Researcher: The binder covers a surface of helix, strand and loop, with both hydrophobic and charged side chains, on a nonstructural protein from unclassified Microviridae. The target sequence may be just one domain of that protein.

Target: MLSKLFGIYDSKVGAWLQPFYSQSVGSAERAIERLVADPEHNFCQYASDFTLFELGSFDDATGLHSMLSTPHSLGLFVNYKRRNLEETAVSRVSG

Starting nanobody: EVQLVESGGGVVQPGGSLRLSCVASRIKVGDRIMAWYRQTPGNQRDWLATILPLGGPYYADSVKGRFTVSRDNAKNTVYLQMNSLRPEDTALYYCRDMDTKYWGQGTLVTVSS

The predicted pose of the binder on its target:
Amino acid sequence: MLSKLFGIYDSKVGAWLQPFYSQSVGSAERAIERLVADPEHNFCQYASDFTLFELGSFDDATGLHSMLSTPHSLGLFVNYKRRNLEETAVSRVSG
Amino acid sequence: EVQLVESGGGVVQPGGSLRLSCVASRIKVGDRIMAWYRQTPGNQRDWLATILPLGGPYYADSVKGRFTVSRDNAKNTVYLQMNSLRPEDTALYYCRDMDTKYWGQGTLVTVSS
């Protein structure tokens, strides 16, 4: 099975966070959308500091990574925060 | 509906350790983005830690190096191992599936001599 490897770069610190795997770019982006949807989460609060990158892939049949020659930017977390605001614009508050 | 039940809180001396548990129903914790938060009276909830299905974890600076999030998929349980506890860690602790709207009652941790 081929998994894609993703990184999160923190421009405030100048360092990469622990990486993660996902089956696709779409599933990785959905994970970021969920993380930035919570106003109490640091990824939401500092969304302009974090960037999602695709780094490569991993083949569990061979145990080998295939790395991109350059990390491929998938955008700042603040871009995913804007997508969530559009999706939640019709949400109701229930009490 | 999704239910998350936190436990393992208690009274502990400064420098001590506790392990919190979060047992889930109607979801598989191994397939979800799971997180821990805490709250003191009169304040907003603070995010502490997040674990992804295949990666992370990620921690708030205030707990990095002291707290460890993990899970046991067979028990459908998420854990928060808390070491080197300080009085300022006294709070009500909650776990969360990042898709849920609910905050349960949580589990109380009191750090005092």

How do the two meet?

Modeller: The structures and binding effects here are all predicted, and none is measured. Numbering runs sequentially along each chain, without an antibody scheme. The binder's CDR2 loop lies along target residues 17 to 21, its framework meets target Asp38, Glu40, His41 and Asn42, and CDR1 and CDR3 reach the helix bearing target Ala31 and Arg34. Each round is compared with the parent, the best design so far.

Researcher: The first round changes the binder's CDR2: Leu52 to Met, Leu54 to Phe and Tyr58 to Pro. What happens?

Modeller: It ranks far lower, and the starting design remains the parent. There, binder Leu52 rests on target Phe20 and binder Leu54 on target Tyr21. Binder Tyr58 nestles against target Ile8, Leu17, Gln18 and Phe43 and hydrogen-bonds to the Gln18 backbone. The variant has no reliable placement. Proline removes the aromatic ring and constrains the backbone, a plausible cause, but three simultaneous replacements leave the blame open.

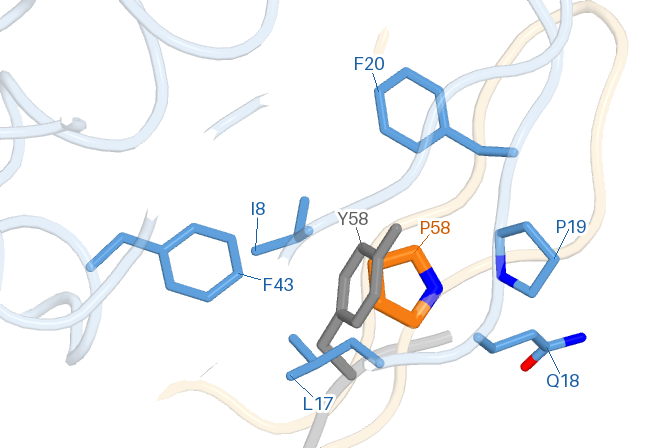
Binder Tyr58 to Pro, with the old side chain gray, the new one orange and target residues, including Ile8, Leu17 and Phe43, blue. Each close-up shows one of several predicted models, with close polar atoms joined by dashes; the text counts only contacts that most of the models share.

Researcher: What about binder Leu54 to Ile, with Asp99 to Asn and Thr100 to Gly in CDR3?

Modeller: Predicted binding is essentially unchanged, so none is kept. Binder Ile54, similarly hydrophobic, retains the packing and backbone hydrogen bond with target Tyr21. Binder Asn99 still lies against target Arg34 but, being neutral, gives up the salt bridge. Binder position 100 makes no lasting contact either way.

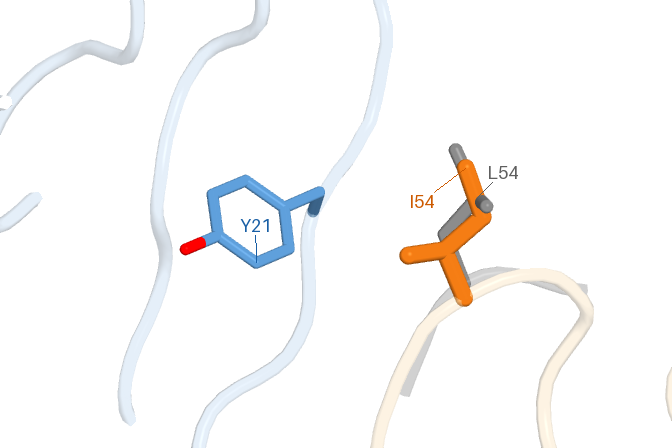
Binder Leu54 to Ile beside target Tyr21.

Researcher: And Leu54 to Gln with Gly56 to Thr, both in the binder's CDR2?

Modeller: This pair ranks higher and becomes the parent. Binder Leu54 lay against target Tyr21 and bonded to it backbone to backbone; Gln54 leans on target Phe20 while still hydrogen-bonding to the Tyr21 backbone. Binder Thr56 keeps a hydrogen bond to the backbone of target Pro19 and adds packing on Gln18 and Phe20, which glycine lacked. That extra coverage may help, though neither replacement can be credited separately.

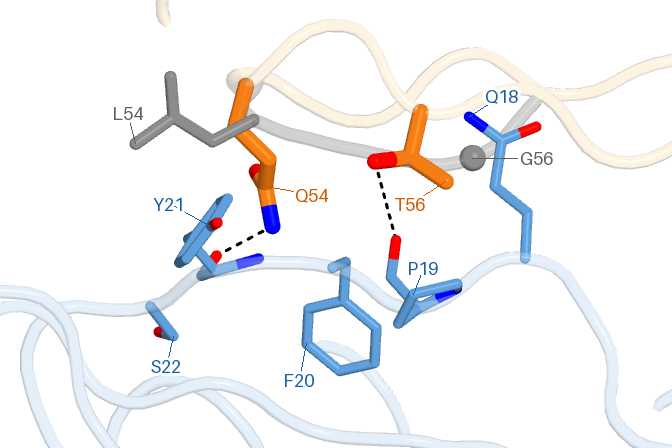
Binder Gly56 to Thr and Leu54 to Gln along target Gln18, Pro19, Phe20 and Tyr21.

Researcher: How does binder Leu52 to Met fare alone?

Modeller: Predicted affinity is higher, and Met52 is carried forward. Leucine touched target Phe20, whereas methionine reaches both Phe20 and Leu35. Its longer, flexible side chain seems suited to spanning the hydrophobic surface between strand and helix. The gain comes even though binder Gln54 loses its Phe20 contact and its hydrogen bond to target Tyr21.

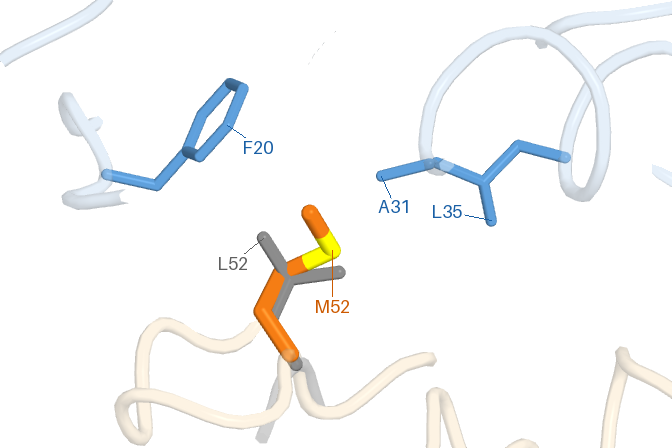
Binder Leu52 to Met among target Phe20, Ala31 and Leu35.

Researcher: What of binder Gly30 to Ser, in CDR1, together with Asp99 to Asn?

Modeller: They rank level with the parent and are set aside. Neither glycine nor serine at binder position 30 holds a contact with the target. Binder Asn99 again stays against target Arg34 without the salt bridge.

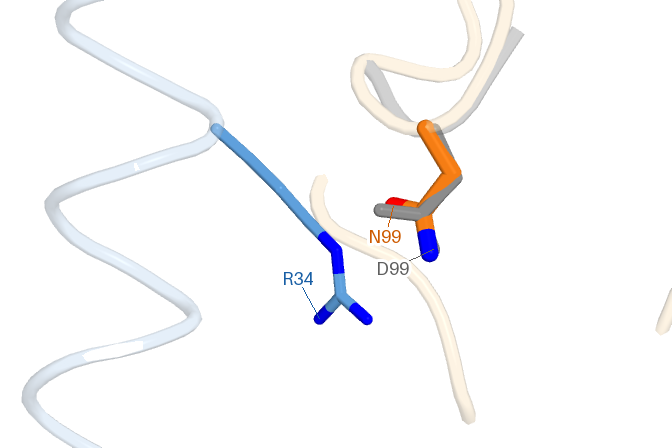
Binder Asp99 to Asn next to target Arg34.

Researcher: Suppose the binder takes Thr50 to Gly in CDR2, Tyr58 to Ala and Asp99 to Leu.

Modeller: That scores far below the parent and is dropped. Binder Thr50 had hydrogen-bonded to target His41, Tyr58 had covered the patch around target Ile8 and Phe43, and Asp99 had paired with target Arg34. The replacements strip away a hydroxyl, a ring and a charge. No dependable binding arrangement emerges, so their separate effects cannot be read.

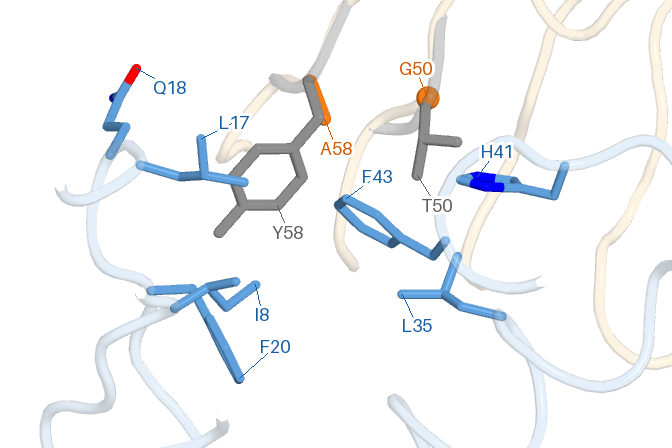
Binder Tyr58 to Ala and Thr50 to Gly, laid onto the parent's pose near target Ile8, Leu17, His41 and Phe43.

Researcher: How about binder Pro57 to Ile in CDR2 and Met98 to Asp in CDR3?

Modeller: Predicted binding is reduced, so the parent stands. Binder position 57 only grazes target Gln18 with either residue. Binder Met98 lay against target Leu35 and Asp38; Asp98 instead forms a salt bridge with target Arg34, while binder Asp99 loses its hold on that arginine. Binder Gln54 also loses the packing it has in the parent on target Tyr21, although binder Arg45 gains a salt bridge with target Glu40. Trading hydrophobic contact for a negative charge near target Asp38 may be costly, but Ile57 could contribute too.

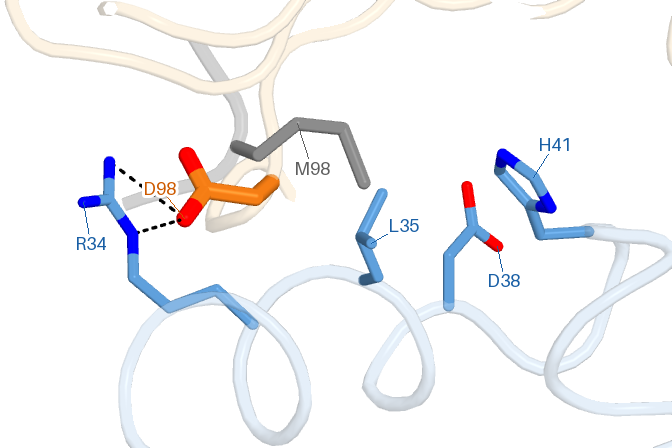
Binder Met98 to Asp near target Arg34, Leu35 and Asp38.

Researcher: What comes of binder Thr50 to Ala, Pro57 to Val and Tyr58 to Asn?

Modeller: The variant ranks far worse and is discarded. Its position on the target is uncertain, so new contacts cannot be assigned. Binder Ala50 lacks the hydroxyl for bonding to target His41, Val57 replaces a proline that hardly met target Gln18, and Asn58 is much smaller than tyrosine. Any of these could contribute.

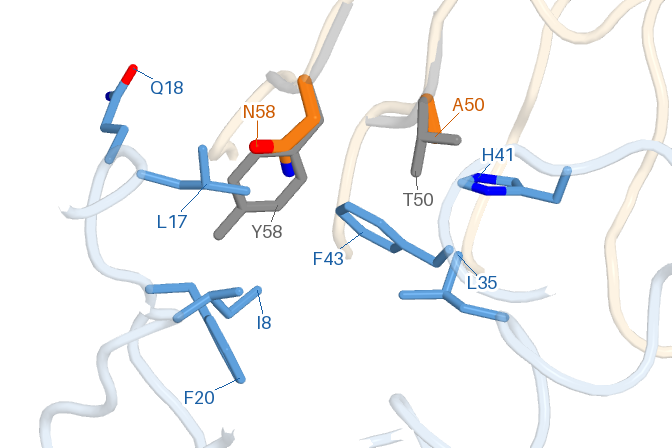
Binder Tyr58 to Asn and Thr50 to Ala, overlaid on the parent's pose by target Leu17, Gln18, His41 and Phe43.

Researcher: And binder Tyr58 to Asn by itself?

Modeller: It too ranks far lower and is not kept. This single replacement is enough to leave the binder without a convincing docked position. Asparagine can form hydrogen bonds, but it has neither tyrosine's reach nor its broad face for covering target Ile8, Leu17 and Phe43. I infer that the ring anchors the interface, which also fits the variants containing proline or alanine here.

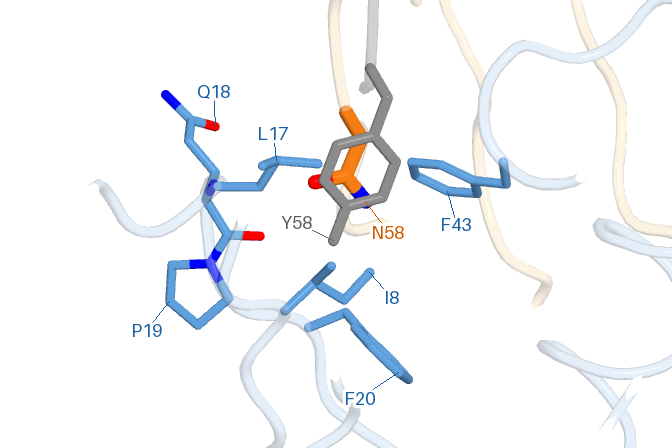
Binder Tyr58 to Asn facing target Ile8, Leu17, Gln18 and Phe43.

Researcher: What happens with binder Gln54 to Met and Tyr58 to Glu?

Modeller: Predicted affinity is far lower, and both are left behind. No trustworthy complex shows whether binder Met54 keeps glutamine's contact with target Tyr21. Binder Glu58 would bring a charge to the largely hydrophobic patch that tyrosine covered. That is the likelier problem given the previous round, though it is not isolated here.

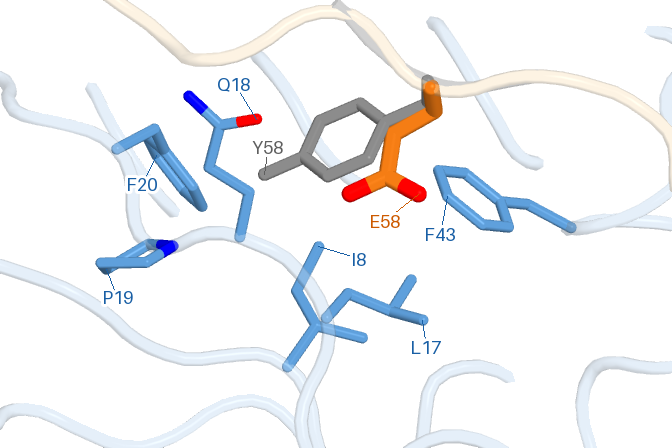
Binder Tyr58 to Glu, placed on the parent's pose near target Ile8, Leu17 and Phe43.

Researcher: How does binder Pro57 to Leu do?

Modeller: It scores below the parent, which keeps its proline. Where proline just brushed target Gln18, binder Leu57 forms a backbone hydrogen bond to it. Leucine does have the backbone NH that proline lacks, but a gained bond does not explain the lower rank.

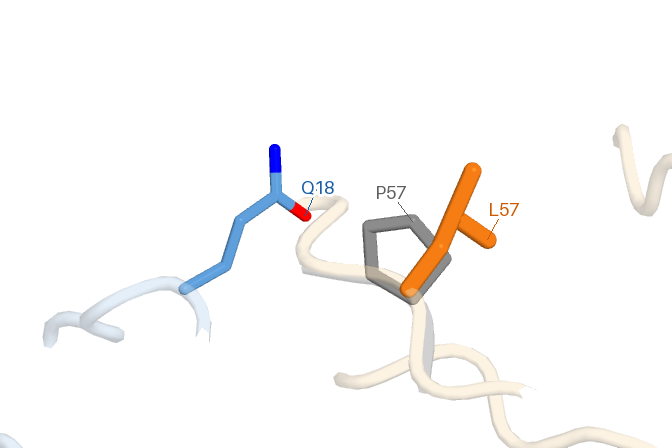
Binder Pro57 to Leu beside target Gln18.

Researcher: And binder Gln54 to Asn?

Modeller: That ranks worse, so glutamine stays. Binder Gln54 rests on target Tyr21, while Asn54 makes only glancing contact with Phe20 and Tyr21. Asparagine has the same amide on a chain one carbon shorter, and probably offers too little nonpolar surface to settle against these rings.

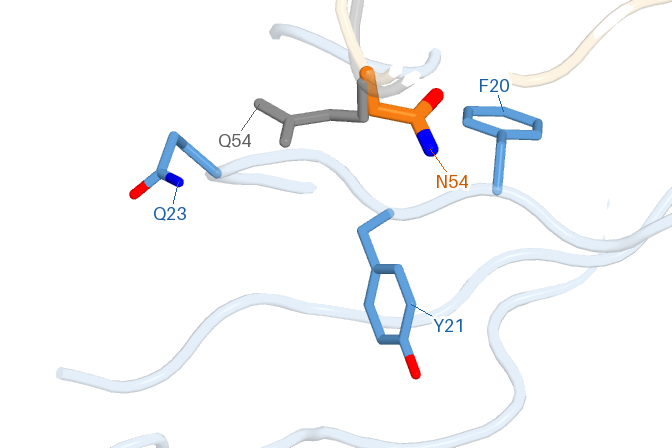
Binder Gln54 to Asn near target Phe20, Tyr21 and Gln23.

Researcher: What about combining binder Thr56 to Gly, Pro57 to Leu and Met98 to Leu?

Modeller: Predicted binding is improved, and all three enter the new parent. Binder Gly56 gives up threonine's packing on target Gln18 and Phe20 but bonds backbone to backbone with Pro19. Binder Leu57 now both hydrogen-bonds to target Gln18 and packs against it, and binder Gln54 gains a backbone bond with target Tyr21. Binder Leu98 keeps methionine's contact with target Leu35 but leaves Asp38.

Since Leu57 alone ranked worse, its surroundings appear to matter. Glycine may let the loop lie better along the target backbone, or Leu98 may supply the gain; this round cannot separate them.

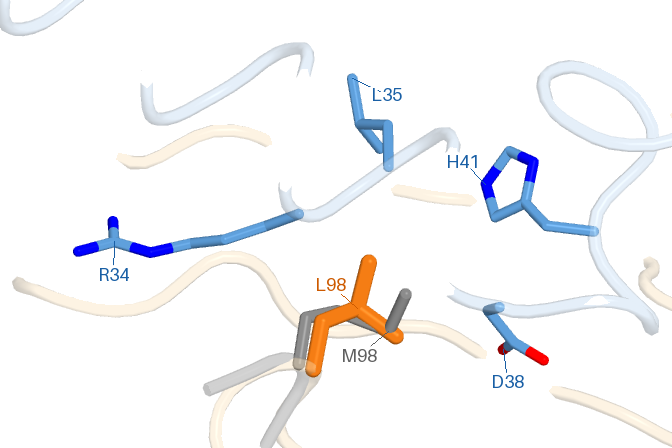
Binder Met98 to Leu near target Arg34, Leu35 and Asp38.

Researcher: How do binder Asp31 to Glu, in CDR1, and Asp99 to Asn compare?

Modeller: They score about even with the parent and are not adopted. Lengthening the acidic side chain at binder position 31 still yields no stable target contact. Binder Asn99 keeps touching target Arg34 and loses the charge pairing.

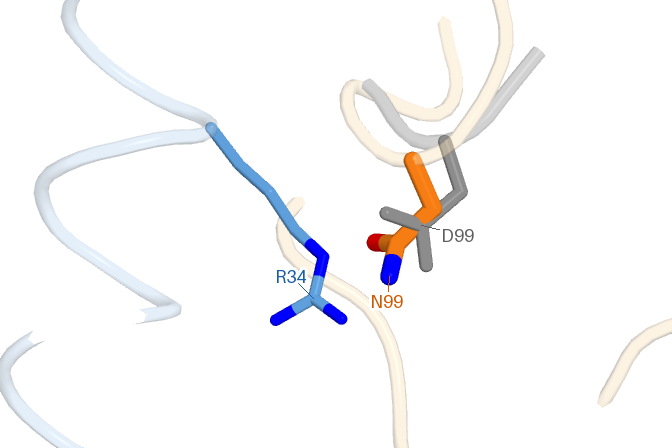
Binder Asp99 to Asn alongside target Arg34.

Researcher: And binder Asp99 to Asn with nothing else?

Modeller: Predicted affinity hardly moves, so aspartate remains. The similarly sized asparagine preserves the packing on target Arg34, and losing the salt bridge has no evident cost. Such bridges often contribute little at protein surfaces, because water competes for both charges.

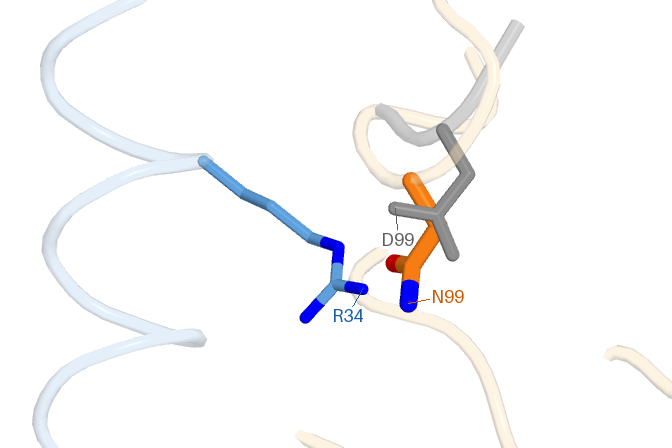
Binder Asp99 to Asn, shown with target Arg34.

Researcher: What about binder Lys28 to Thr, in CDR1, with Asp99 to Asn?

Modeller: The ranking is much the same, and the parent is retained. Binder position 28 has no persistent target contact as lysine or threonine. Binder Asn99 once more lies on target Arg34 without a salt bridge.

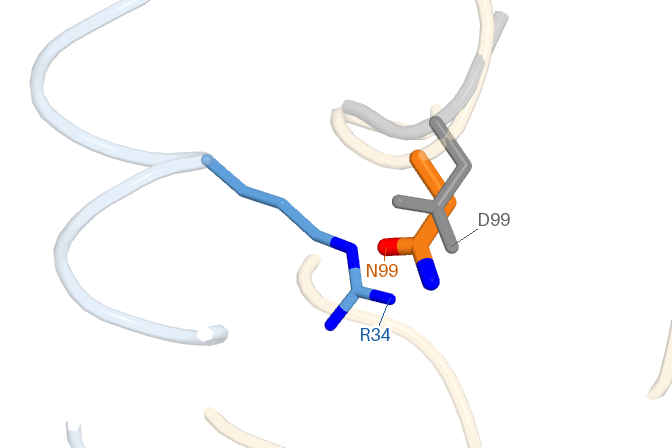
Binder Asp99 to Asn against target Arg34.

Researcher: Which design comes out best overall?

Modeller: The parent from round thirteen, which ranks far above the start and has a confidently predicted interface. It carries Leu52 to Met, Leu54 to Gln, Pro57 to Leu and Met98 to Leu, with the original glycine back at position 56.

Its sequence is: EVQLVESGGGVVQPGGSLRLSCVASRIKVGDRIMAWYRQTPGNQRDWLATIMPQGGLYYADSVKGRFTVSRDNAKNTVYLQMNSLRPEDTALYYCRDLDTKYWGQGTLVTVSS

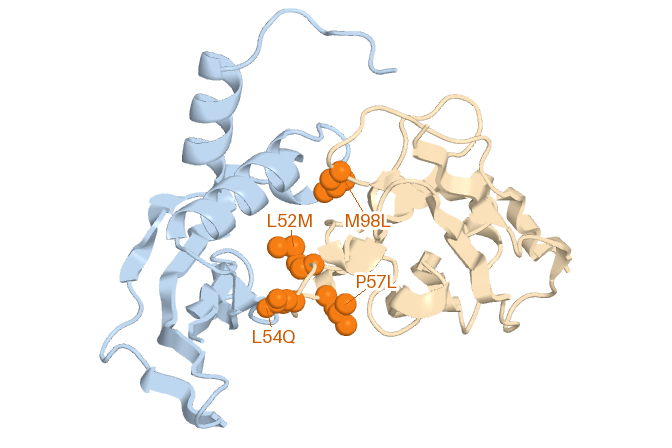
The whole final complex, with the target pale blue, the binder pale orange and side chains that differ from the start as orange spheres.

Researcher: So what does this target want from a binder?

Modeller: The predictions favor, above all, tyrosine at binder position 58, covering target Ile8, Leu17 and Phe43 and bonding to the Gln18 backbone. Every variant without it ranks far lower, although no other aromatic is tested. They also favor a long hydrophobic side chain at binder 52, spanning target Phe20 and Leu35, and one at 54 large enough to rest on target Tyr21. Binder Gly56, Leu57 and Leu98 are favored as a set, the first two following the target backbone and the last meeting target Leu35.

Binder Ile33 packs on the target helix, while Tyr37, Arg45, Trp47, Thr50 and Arg96 engage the stretch from target Asp38 to Asn42, though none is tested alone. Binder 99 accepts aspartate or asparagine, and the CDR1 replacements at 28, 30 and 31 show no evident effect. The predictions argue against small or charged residues at binder 58, asparagine at 54, replacing Pro57 with leucine alone and, less certainly, aspartate at 98.